Biochemist: The starting design is a 73-residue minibinder with this sequence: SEIIREFFPDPTVAFIKEEEKLSDDLYIFTNPDFDFAFVIFKLNGEWKPLILNGDKKERERKLAELQEILRES

Its target is a bacterial ATP-dependent DNA ligase family profile domain-containing protein, possibly just one domain of it: MSYLGFDVLELNYNRVGAFEERLKRKFVLLSSKTGRRIADEQAPAPATTRPFTWTALGREEITAMRAFLDARKGRAVPFWLPSFQWDLALAEDIAQNQSGATIRWVRYKQQMWGTTGARRHLALWSLGNGAMEYCRITGATDPANYLTETLTLDPVAQRDYSRAQTVLSFLKFCRLDEDRIEVTYPSPQVAEATIRVRELPLEAPL

The two are predicted to dock like this:
Amino acid sequence: MSYLGFDVLELNYNRVGAFEERLKRKFVLLSSKTGRRIADEQAPAPATTRPFTWTALGREEITAMRAFLDARKGRAVPFWLPSFQWDLALAEDIAQNQSGATIRWVRYKQQMWGTTGARRHLALWSLGNGAMEYCRITGATDPANYLTETLTLDPVAQRDYSRAQTVLSFLKFCRLDEDRIEVTYPSPQVAEATIRVRELPLEAPL
Amino acid sequence: SEIIREFFPDPTVAFIKEEEKLSDDLYIFTNPDFDFAFVIFKLNGEWKPLILNGDKKERERKLAELQEILRES
């Protein structure tokens, strides 16, 4: 799948890979207890790489893995990487064709909206029905109720989204941070690659 | 269980409803409402995490393939 002319790494592989990063995130999680976003989400400069492990099972997945890695041409061809985290949480359902999304208050407008390189691209994902939908945030309104914020989405939502079942993940604009990715085969039907990426927020399509 | 959090720093782990030990080398963690499952498996002495994507039928097919790989190793 592509979004704004670049491939999206749509499978849930980055959920598997960031095992070593758990200790590094302790300080960031402490700062988020006050309703603040994680500080690294507010940094518009190129971020340090974050390794993850991609495990592919069977010929079809191995072929897709190799094809995706080959298409990056080492560090040359950017791609979108969903966080696969609840970066934002819906406060209300989204109806099909709705342009607004009401999220739980996280200071998005105050701390991110309007900054250069702000994260403005979302993957909308409903648990149990598979397909991701991609959009950009074109507006943000904070009614100062300390409960919710409203985002304007473009394109409008193409499906219904239940508040309880919907993951809102930022899309990160990335390149591989290495020209060669070693693919190893613990068995003939299992492949592994450790993927290091560099986030490029200032290069993201607008 | 807490072991899954060691392998998957994923917030959807909180919604796991079923954990199954399929063998000494294979655990699967599911929610019937998800279109994916979390798996940990041991191959060549090393525990590896895996996410099985797709509907239940596709995941069962992939899981059977993994079980065969582990049986032969």
């Amino acid at each position: 799948m592509s979004y704004l002319g670049f491939d999206v790494l749509e499978l849930n592989y980055n959920r598997v890979g960031a095992f070593e990063e758990r200790l590094k995130r302790k300080f960031v999680l402490l700062s988020s207890k006050t309703g603040r976003r994680i500080a690294d989400e507010q940094a518009p400069a190129p971020a340090t790489t974050r390794p993850f492990t991609w495990t592919a099972l069977g010929r079809e997945e191995i072929t897709a893995m190799r094809a995706f890695l080959d298409a990056r041409k080492g560090r040359a061809v950017p791609f979108w990487l969903p966080s696969f985290q609840w970066d934002l949480a819906l406060a209300e359902d989204i109806a099909q064709n709705q342009s607004g999304a009401t999220i739980r208050w996280v200071r998005y407008k105050q701390q991110m909206w309007g900054t250069t390189g702000a994260r403005r691209h979302l993957a909308l994902w409903s648990l149990g029905n598979g397909a991701m939908e991609y959009c950009r945030i074109t507006g943000a309104t904070d009614p100062a109720n300390y409960l919710t914020e409203t985002l304007t989405l473009d394109p409008v939502a193409q499906r219904d989204y239940s508040r309880a079942q919907t993951v809102l993940s930022f899309l990160k604009f990335c390149r591989l941070d290495e020209d060669r990715i070693e693919v190893t085969y613990p068995s003939p039907q299992v492949a592994e690659a450790t993927i290091r990426v560099r986030e490029l927020p200032l290069e993201a399509p607008l | 269980s807490e072991i899954i959090r060691e392998f998957f720093p994923d917030p959807t782990v909180a919604f796991i409803k079923e954990e199954e030990k399929l063998s000494d080398d294979l655990y699967i963690f599911t929610n019937p409402d998800f279109d994916f499952a979390f798996v940990i498996f041991k191959l060549n002495g090393e525990w590896k995490p895996l996410i099985l994507n797709g509907d239940k039928k596709e995941r069962e097919r992939k899981l059977a393939e993994l079980q065969e790989i582990l049986r032969e190793s």

How does the binder sit?

Structural biologist: Every structure and binding effect here is computed, not measured. The binder's second helix lies against target Gln85, Trp86 and Leu127. Its Leu43 rests on target Pro186 and Val190, and its third helix covers target Leu57. Binder Lys48 and Lys62 form salt bridges with target Glu192 and Glu61, respectively.

Biochemist: The first round mutates the binder with Asn44Arg. Does that hurt or help binding?

Structural biologist: It is predicted to hurt. Either residue in this loop hydrogen-bonds to the backbone of target Pro186, so the contacts don't explain the decline.

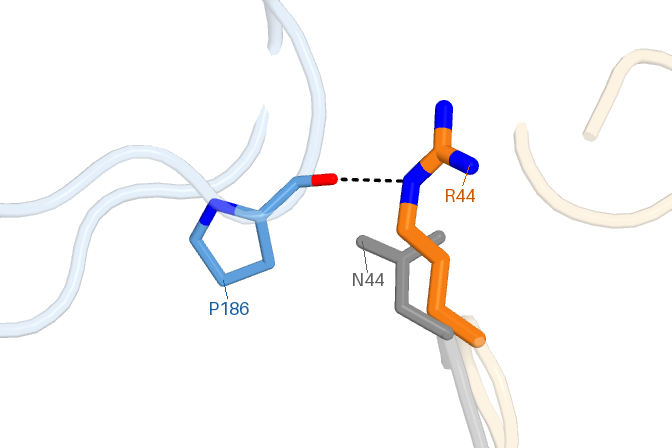
Asn44Arg beside target Pro186, with the old side chain gray, the new one orange and the target blue. Here and below, any dashes link polar atoms that lie close in one sampled model; the text goes by what most predictions agree on, which may be fewer bonds.

Biochemist: Should I expect Phe41Ile with Glu65Ala to boost binding?

Structural biologist: No, expect a steep decline. Phe41, in strand 3, only grazes target Thr55 and Val190, as Glu65, in helix 3, does target Gly58 and Gln189. The variant cannot be placed reliably, and neither mutation can be singled out.

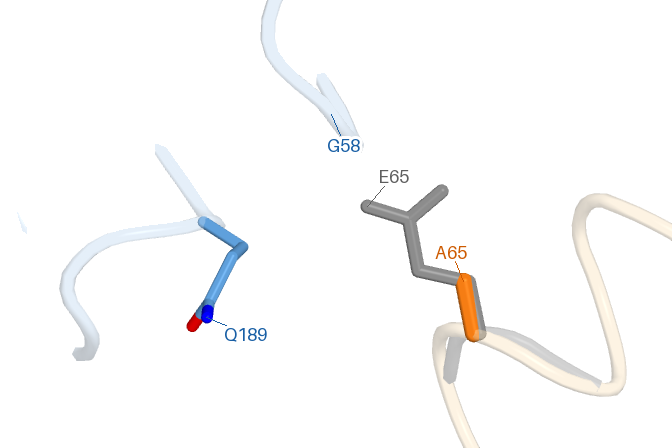
Glu65Ala, overlaid on the earlier design's pose, near target Gly58 and Gln189.

Biochemist: Suppose someone swaps in Thr12Tyr and Ile69Val. Is that an upgrade?

Structural biologist: Yes, a predicted upgrade, and both enter the running best. In helix 2, Thr12 touches target Leu127, whereas Tyr12 meets target Phe84 and Trp125 as the binder shifts. Position 69, in helix 3, stays against target Gln189. A ring plausibly suits that aromatic patch, offsetting some lost hydrogen bonds, but the credit belongs to the pair.

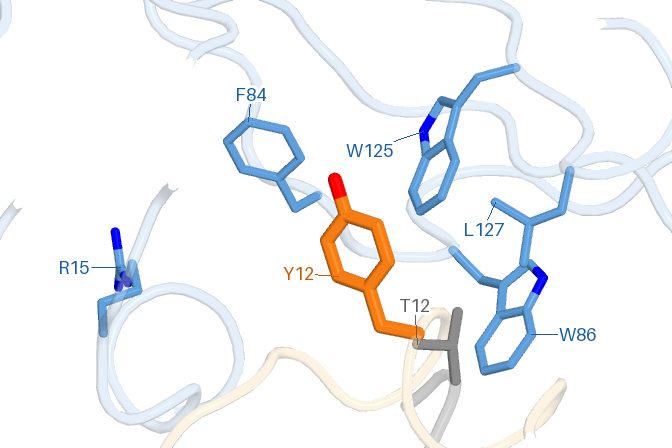
Thr12Tyr among target Arg15, Phe84, Trp86, Trp125 and Leu127.

Biochemist: Does Pro11Met with Val69Ile help or hurt?

Structural biologist: It hurts, by prediction. Pro11, in helix 2, nestles among target Phe84, Gln85, Trp86, Trp125 and Val167, of which methionine keeps only Gln85 and Trp86. Ile69 adds target Val190, which may not make up for that loss.

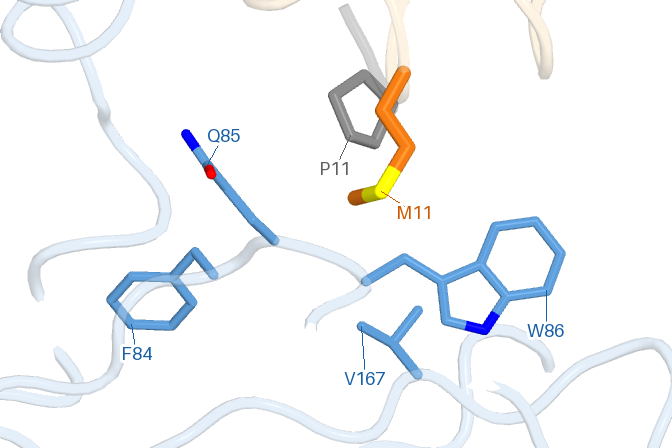
Pro11Met, with the old binder overlaid on the new pose, near target Phe84, Gln85, Trp86 and Val167.

Biochemist: Should I expect a boost from Phe41Leu and Leu43Gln?

Structural biologist: No, expect a large drop, with no dependable pose. In strand 3, Phe41 leans on target Thr55, and Leu43 on target Pro186 and Val190. Polar glutamine may suit that nonpolar patch poorly, though losing the ring could matter too.

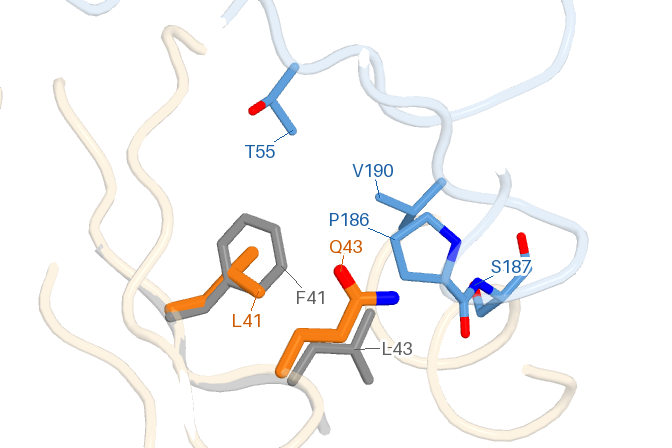
Leu43Gln and Phe41Leu, overlaid on the earlier pose, near target Thr55, Pro186, Ser187 and Val190.

Biochemist: Would swapping in Pro9Phe and Leu43Tyr be an upgrade?

Structural biologist: No, a severe computed downgrade. Loop residue Pro9 touches target Phe84, and Leu43 covers target Pro186 and Val190. The bulky replacements might not fit, but the variant has no trustworthy placement to show it.

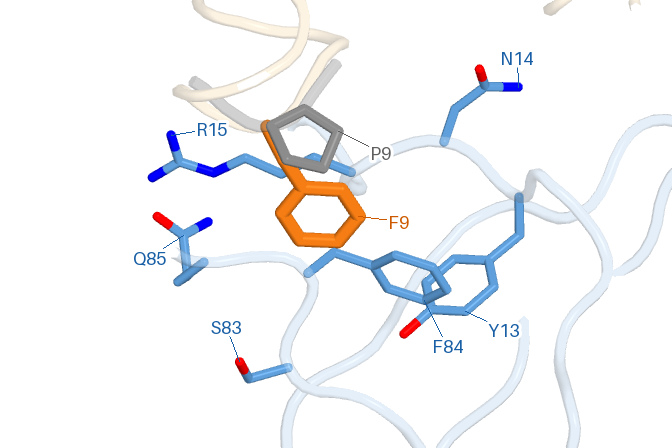
Pro9Phe with target Tyr13, Phe84, Gln85 and their neighbours.

Biochemist: Tell me whether Phe38Ile with Glu65Leu hurts or helps.

Structural biologist: It helps predicted binding, and both join the running best. Position 38, in strand 3, has no lasting target contact either way. Leu65 keeps glutamate's contact with target Leu57 and adds Gln189, while binder Val69 gains target Val190. A nonpolar side chain probably suits Leu57 better than a charged one, though Ile38 could contribute through the fold.

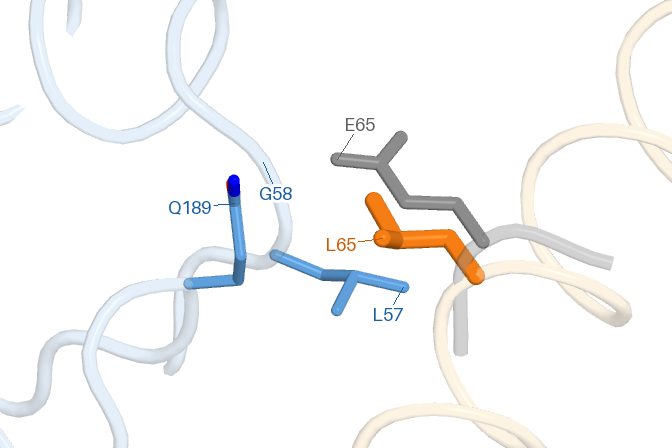
Glu65Leu beside target Leu57, Gly58 and Gln189.

Biochemist: Is a boost likely from Phe36Met and Leu43Val?

Structural biologist: No, expect a decline. The binder moves, and position 36, in strand 3, trades target Leu127 for Gly128. Val43 loses hold of target Pro186 and Val190, perhaps because it is too short.

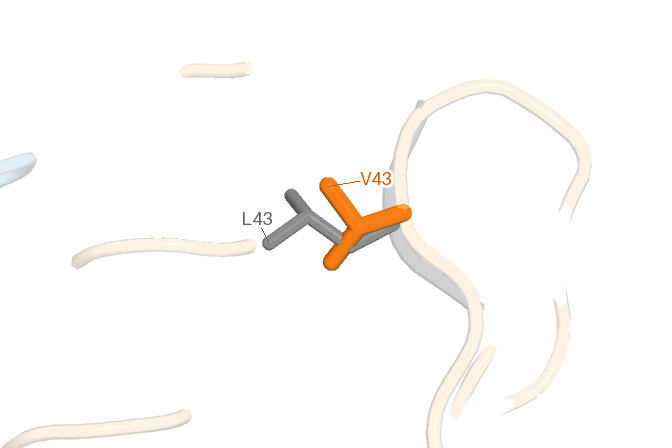
Leu43Val, with the old binder overlaid on the new pose and no target residue near enough to draw.

Biochemist: Suppose Phe34Tyr and Phe41Ile go in. An upgrade?

Structural biologist: No, a modelled downgrade. In a shifted pose, loop residue 34 leaves target Leu127, keeps Gly128, meets Asn129 and hydrogen-bonds to Gln165. Ile41 loses target Thr55. The new hydrogen bond apparently fails to repay the lost packing.

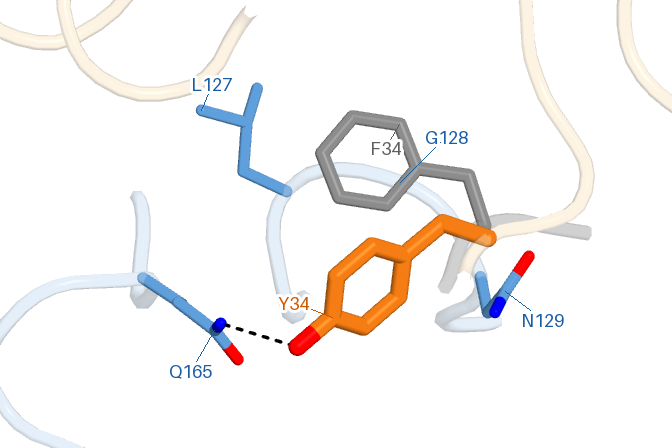
Phe34Tyr with target Leu127, Gly128, Asn129 and Gln165.

Biochemist: Do Pro9Tyr and Ile51Ser hurt or help?

Structural biologist: Neither, by prediction, so the running best stands. Tyr9 keeps target Phe84 and adds Tyr13, while position 51, in strand 4, moves its backbone hydrogen bond from target Asn14 to Asn12. The binder shifts and its Phe34 leaves target Leu127 and Gly128, so gains and losses may cancel.

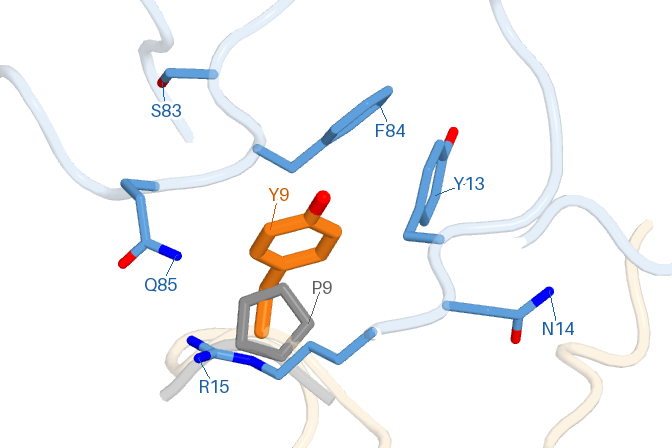
Pro9Tyr, with the old binder overlaid on the new pose, near target Tyr13, Asn14, Phe84 and Gln85.

Biochemist: Should I expect Phe34Leu with Leu43Trp to strengthen binding?

Structural biologist: No, expect a sharp decline. With the binder repositioned, residue 34 exchanges target Leu127 and Gly128 for Gln165. Trp43 keeps target Pro186 but loses Val190, hinting that its broad ring fits less well than leucine.

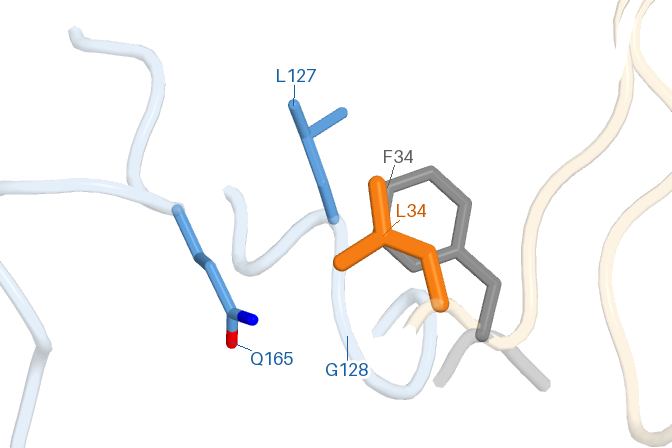
Phe34Leu near target Leu127, Gly128 and Gln165.

Biochemist: Would Lys48Leu with Lys62Glu be an upgrade?

Structural biologist: No, a predicted downgrade. Leu48, in strand 4, touches target Glu192 but cannot form lysine's salt bridge. In helix 3, Glu62 replaces the bridge to target Glu61 with a nearby like charge. Both changes look electrostatically costly, though their shares are unknown.

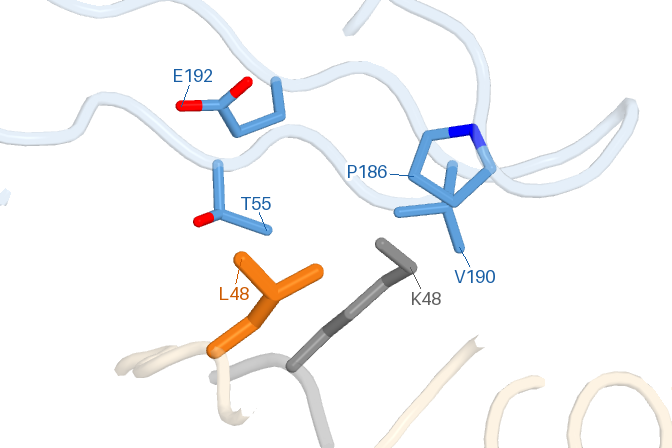
Lys48Leu with target Thr55, Pro186, Val190 and Glu192.

Biochemist: Does Pro11Lys hurt or help?

Structural biologist: It helps in the prediction and joins the running best. Lys11 keeps target Trp86, gives up Gln85, Trp125 and Val167, and approaches the target's like-charged Arg104, which hardly explains a gain. But the binder resettles, letting its Tyr12 reach target Trp86 and hydrogen-bond to the backbone of target Phe84. The benefit may be indirect.

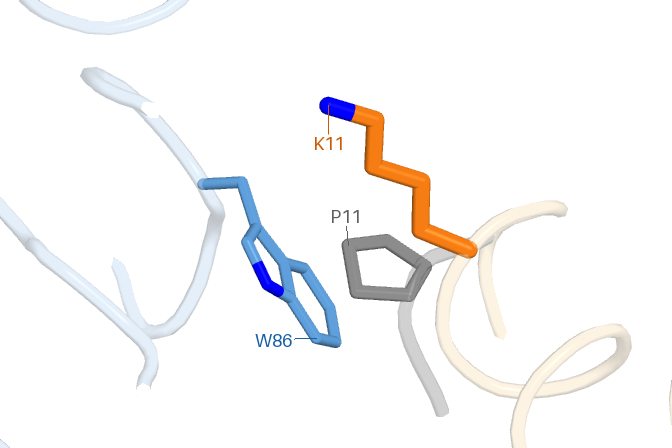
Pro11Lys, with the old binder overlaid on the new pose, beside target Trp86.

Biochemist: Should I expect Pro9Leu to boost binding?

Structural biologist: No, expect a large decline. Pro9 now only brushes target Gln85, and leucine finds no stable partner. Binder Phe15 trades target Gln165 for Trp86, and binder Phe36 loses target Gly128. So faint a contact at position 9 doesn't explain the drop.

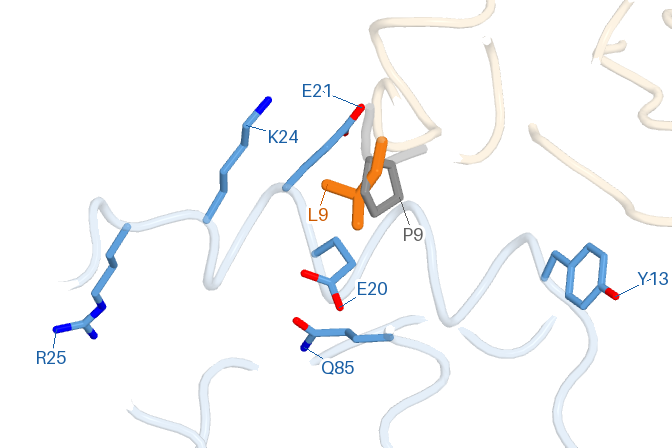
Pro9Leu with target Tyr13, Glu21, Arg25 and Gln85, among others.

Biochemist: Suppose someone combines Glu6Arg and Pro9Leu. Is that an upgrade?

Structural biologist: No, a computed downgrade, though milder than Pro9Leu alone. Position 6, in helix 1, holds no consistent target contact before or after. The pose changes and Leu9 reaches target Arg22 and Gln85, which may soften the loss.

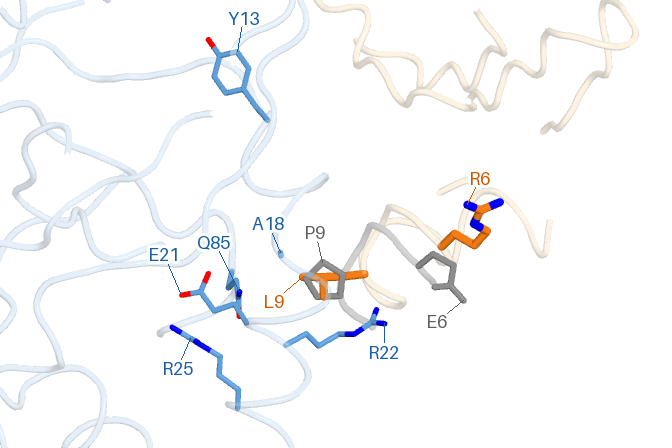
Pro9Leu and Glu6Arg with target residues including Tyr13, Arg22 and Gln85.

Biochemist: Does Pro9Leu with Asp35Pro help or hurt?

Structural biologist: It is predicted to hurt badly. Leu9 has no settled contact. In strand 3, Asp35 skims target Gly128 and Asn129, while Pro35 presses against Asn129. The binder shifts, costing its Tyr12 the hydrogen bond to target Phe84 and its Phe36 the contact with target Leu127. Pro9Leu alone also falls steeply, so the role of Pro35 is unclear.

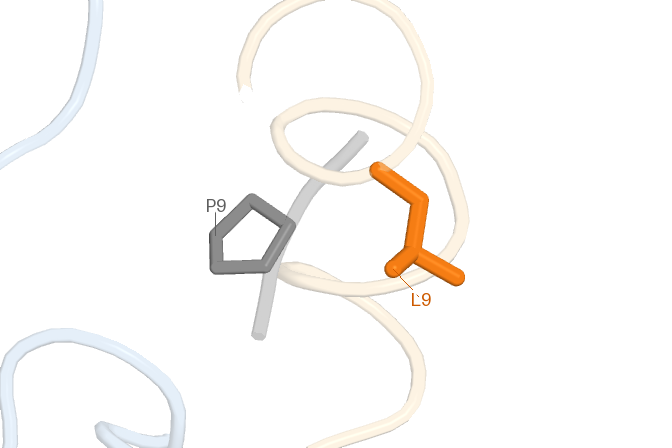
Pro9Leu, with the old binder overlaid on the new pose and no target residue within drawing range.

Biochemist: Should I expect a boost from Glu46Arg?

Structural biologist: No, expect a major decline. Glu46, in strand 4, sits near the like-charged target Glu192, so reversing its charge looks attractive. Yet Arg46 makes no lasting target contact, and the binder moves. The contacts leave this loss unexplained.

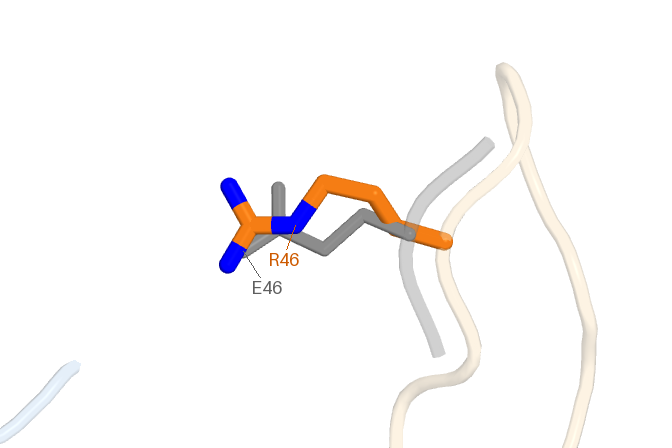
Glu46Arg, with no target residue close enough to show.

Biochemist: Suppose someone swaps in Pro9Leu and Asn44Ala. An upgrade?

Structural biologist: No, more of a wash in the prediction, so neither is kept. Leu9 settles against target Gln85, and Ala44 touches target Pro186 in place of asparagine's hydrogen bond. Alanine appears to offset the cost of Pro9Leu, though its effect without that mutation is unknown.

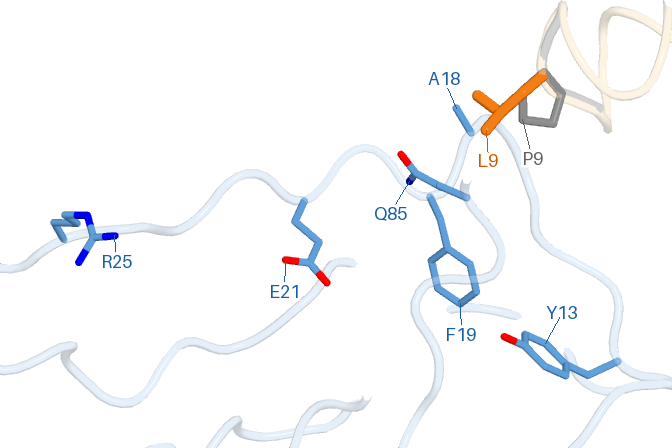
Pro9Leu with target residues including Tyr13, Phe19 and Gln85.

Biochemist: Which design comes out best overall?

Structural biologist: The one carrying Pro11Lys, Thr12Tyr, Phe38Ile, Glu65Leu and Ile69Val. It has a confidently modelled interface and is predicted to bind far better than the start.

Its sequence is: SEIIREFFPDKYVAFIKEEEKLSDDLYIFTNPDFDFAIVIFKLNGEWKPLILNGDKKERERKLALLQEVLRES

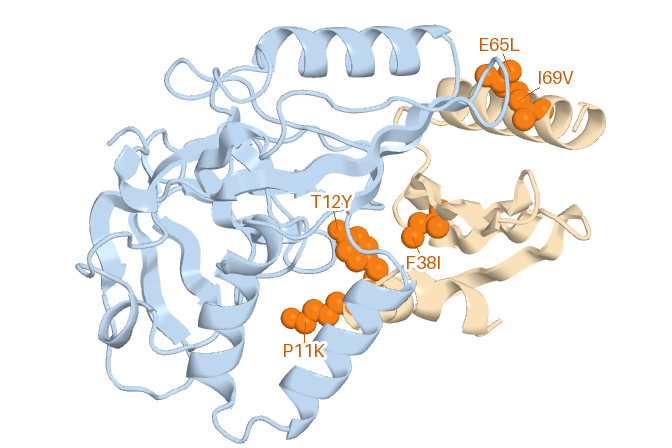
The final complex, with the target pale blue, the binder pale orange and side chains that differ from the start as orange spheres.

Biochemist: So what does this target want from a binder?

Structural biologist: The predictions favor tyrosine at binder position 12, against target Trp86 and Trp125, with lysine at 11. They favor nonpolar Leu65 and Val69 facing target Leu57, Gln189 and Val190. Of these gains, only Lys11 is isolated; the others come in pairs.

They also favor keeping binder Leu43 on target Pro186 and Val190, phenylalanines at 34, 36 and 41, and positive Lys48 and Lys62 opposite target Glu192 and Glu61. Every variant with a shorter, polar or aromatic residue at 43 fares worse, although all this evidence comes from paired mutations too.

They argue against arginine at binder positions 44 and 46, and no variant replacing binder Pro9 comes out ahead. A faint contact or a nearby like charge is not reason enough to replace a residue, since one mutation can move the whole binder.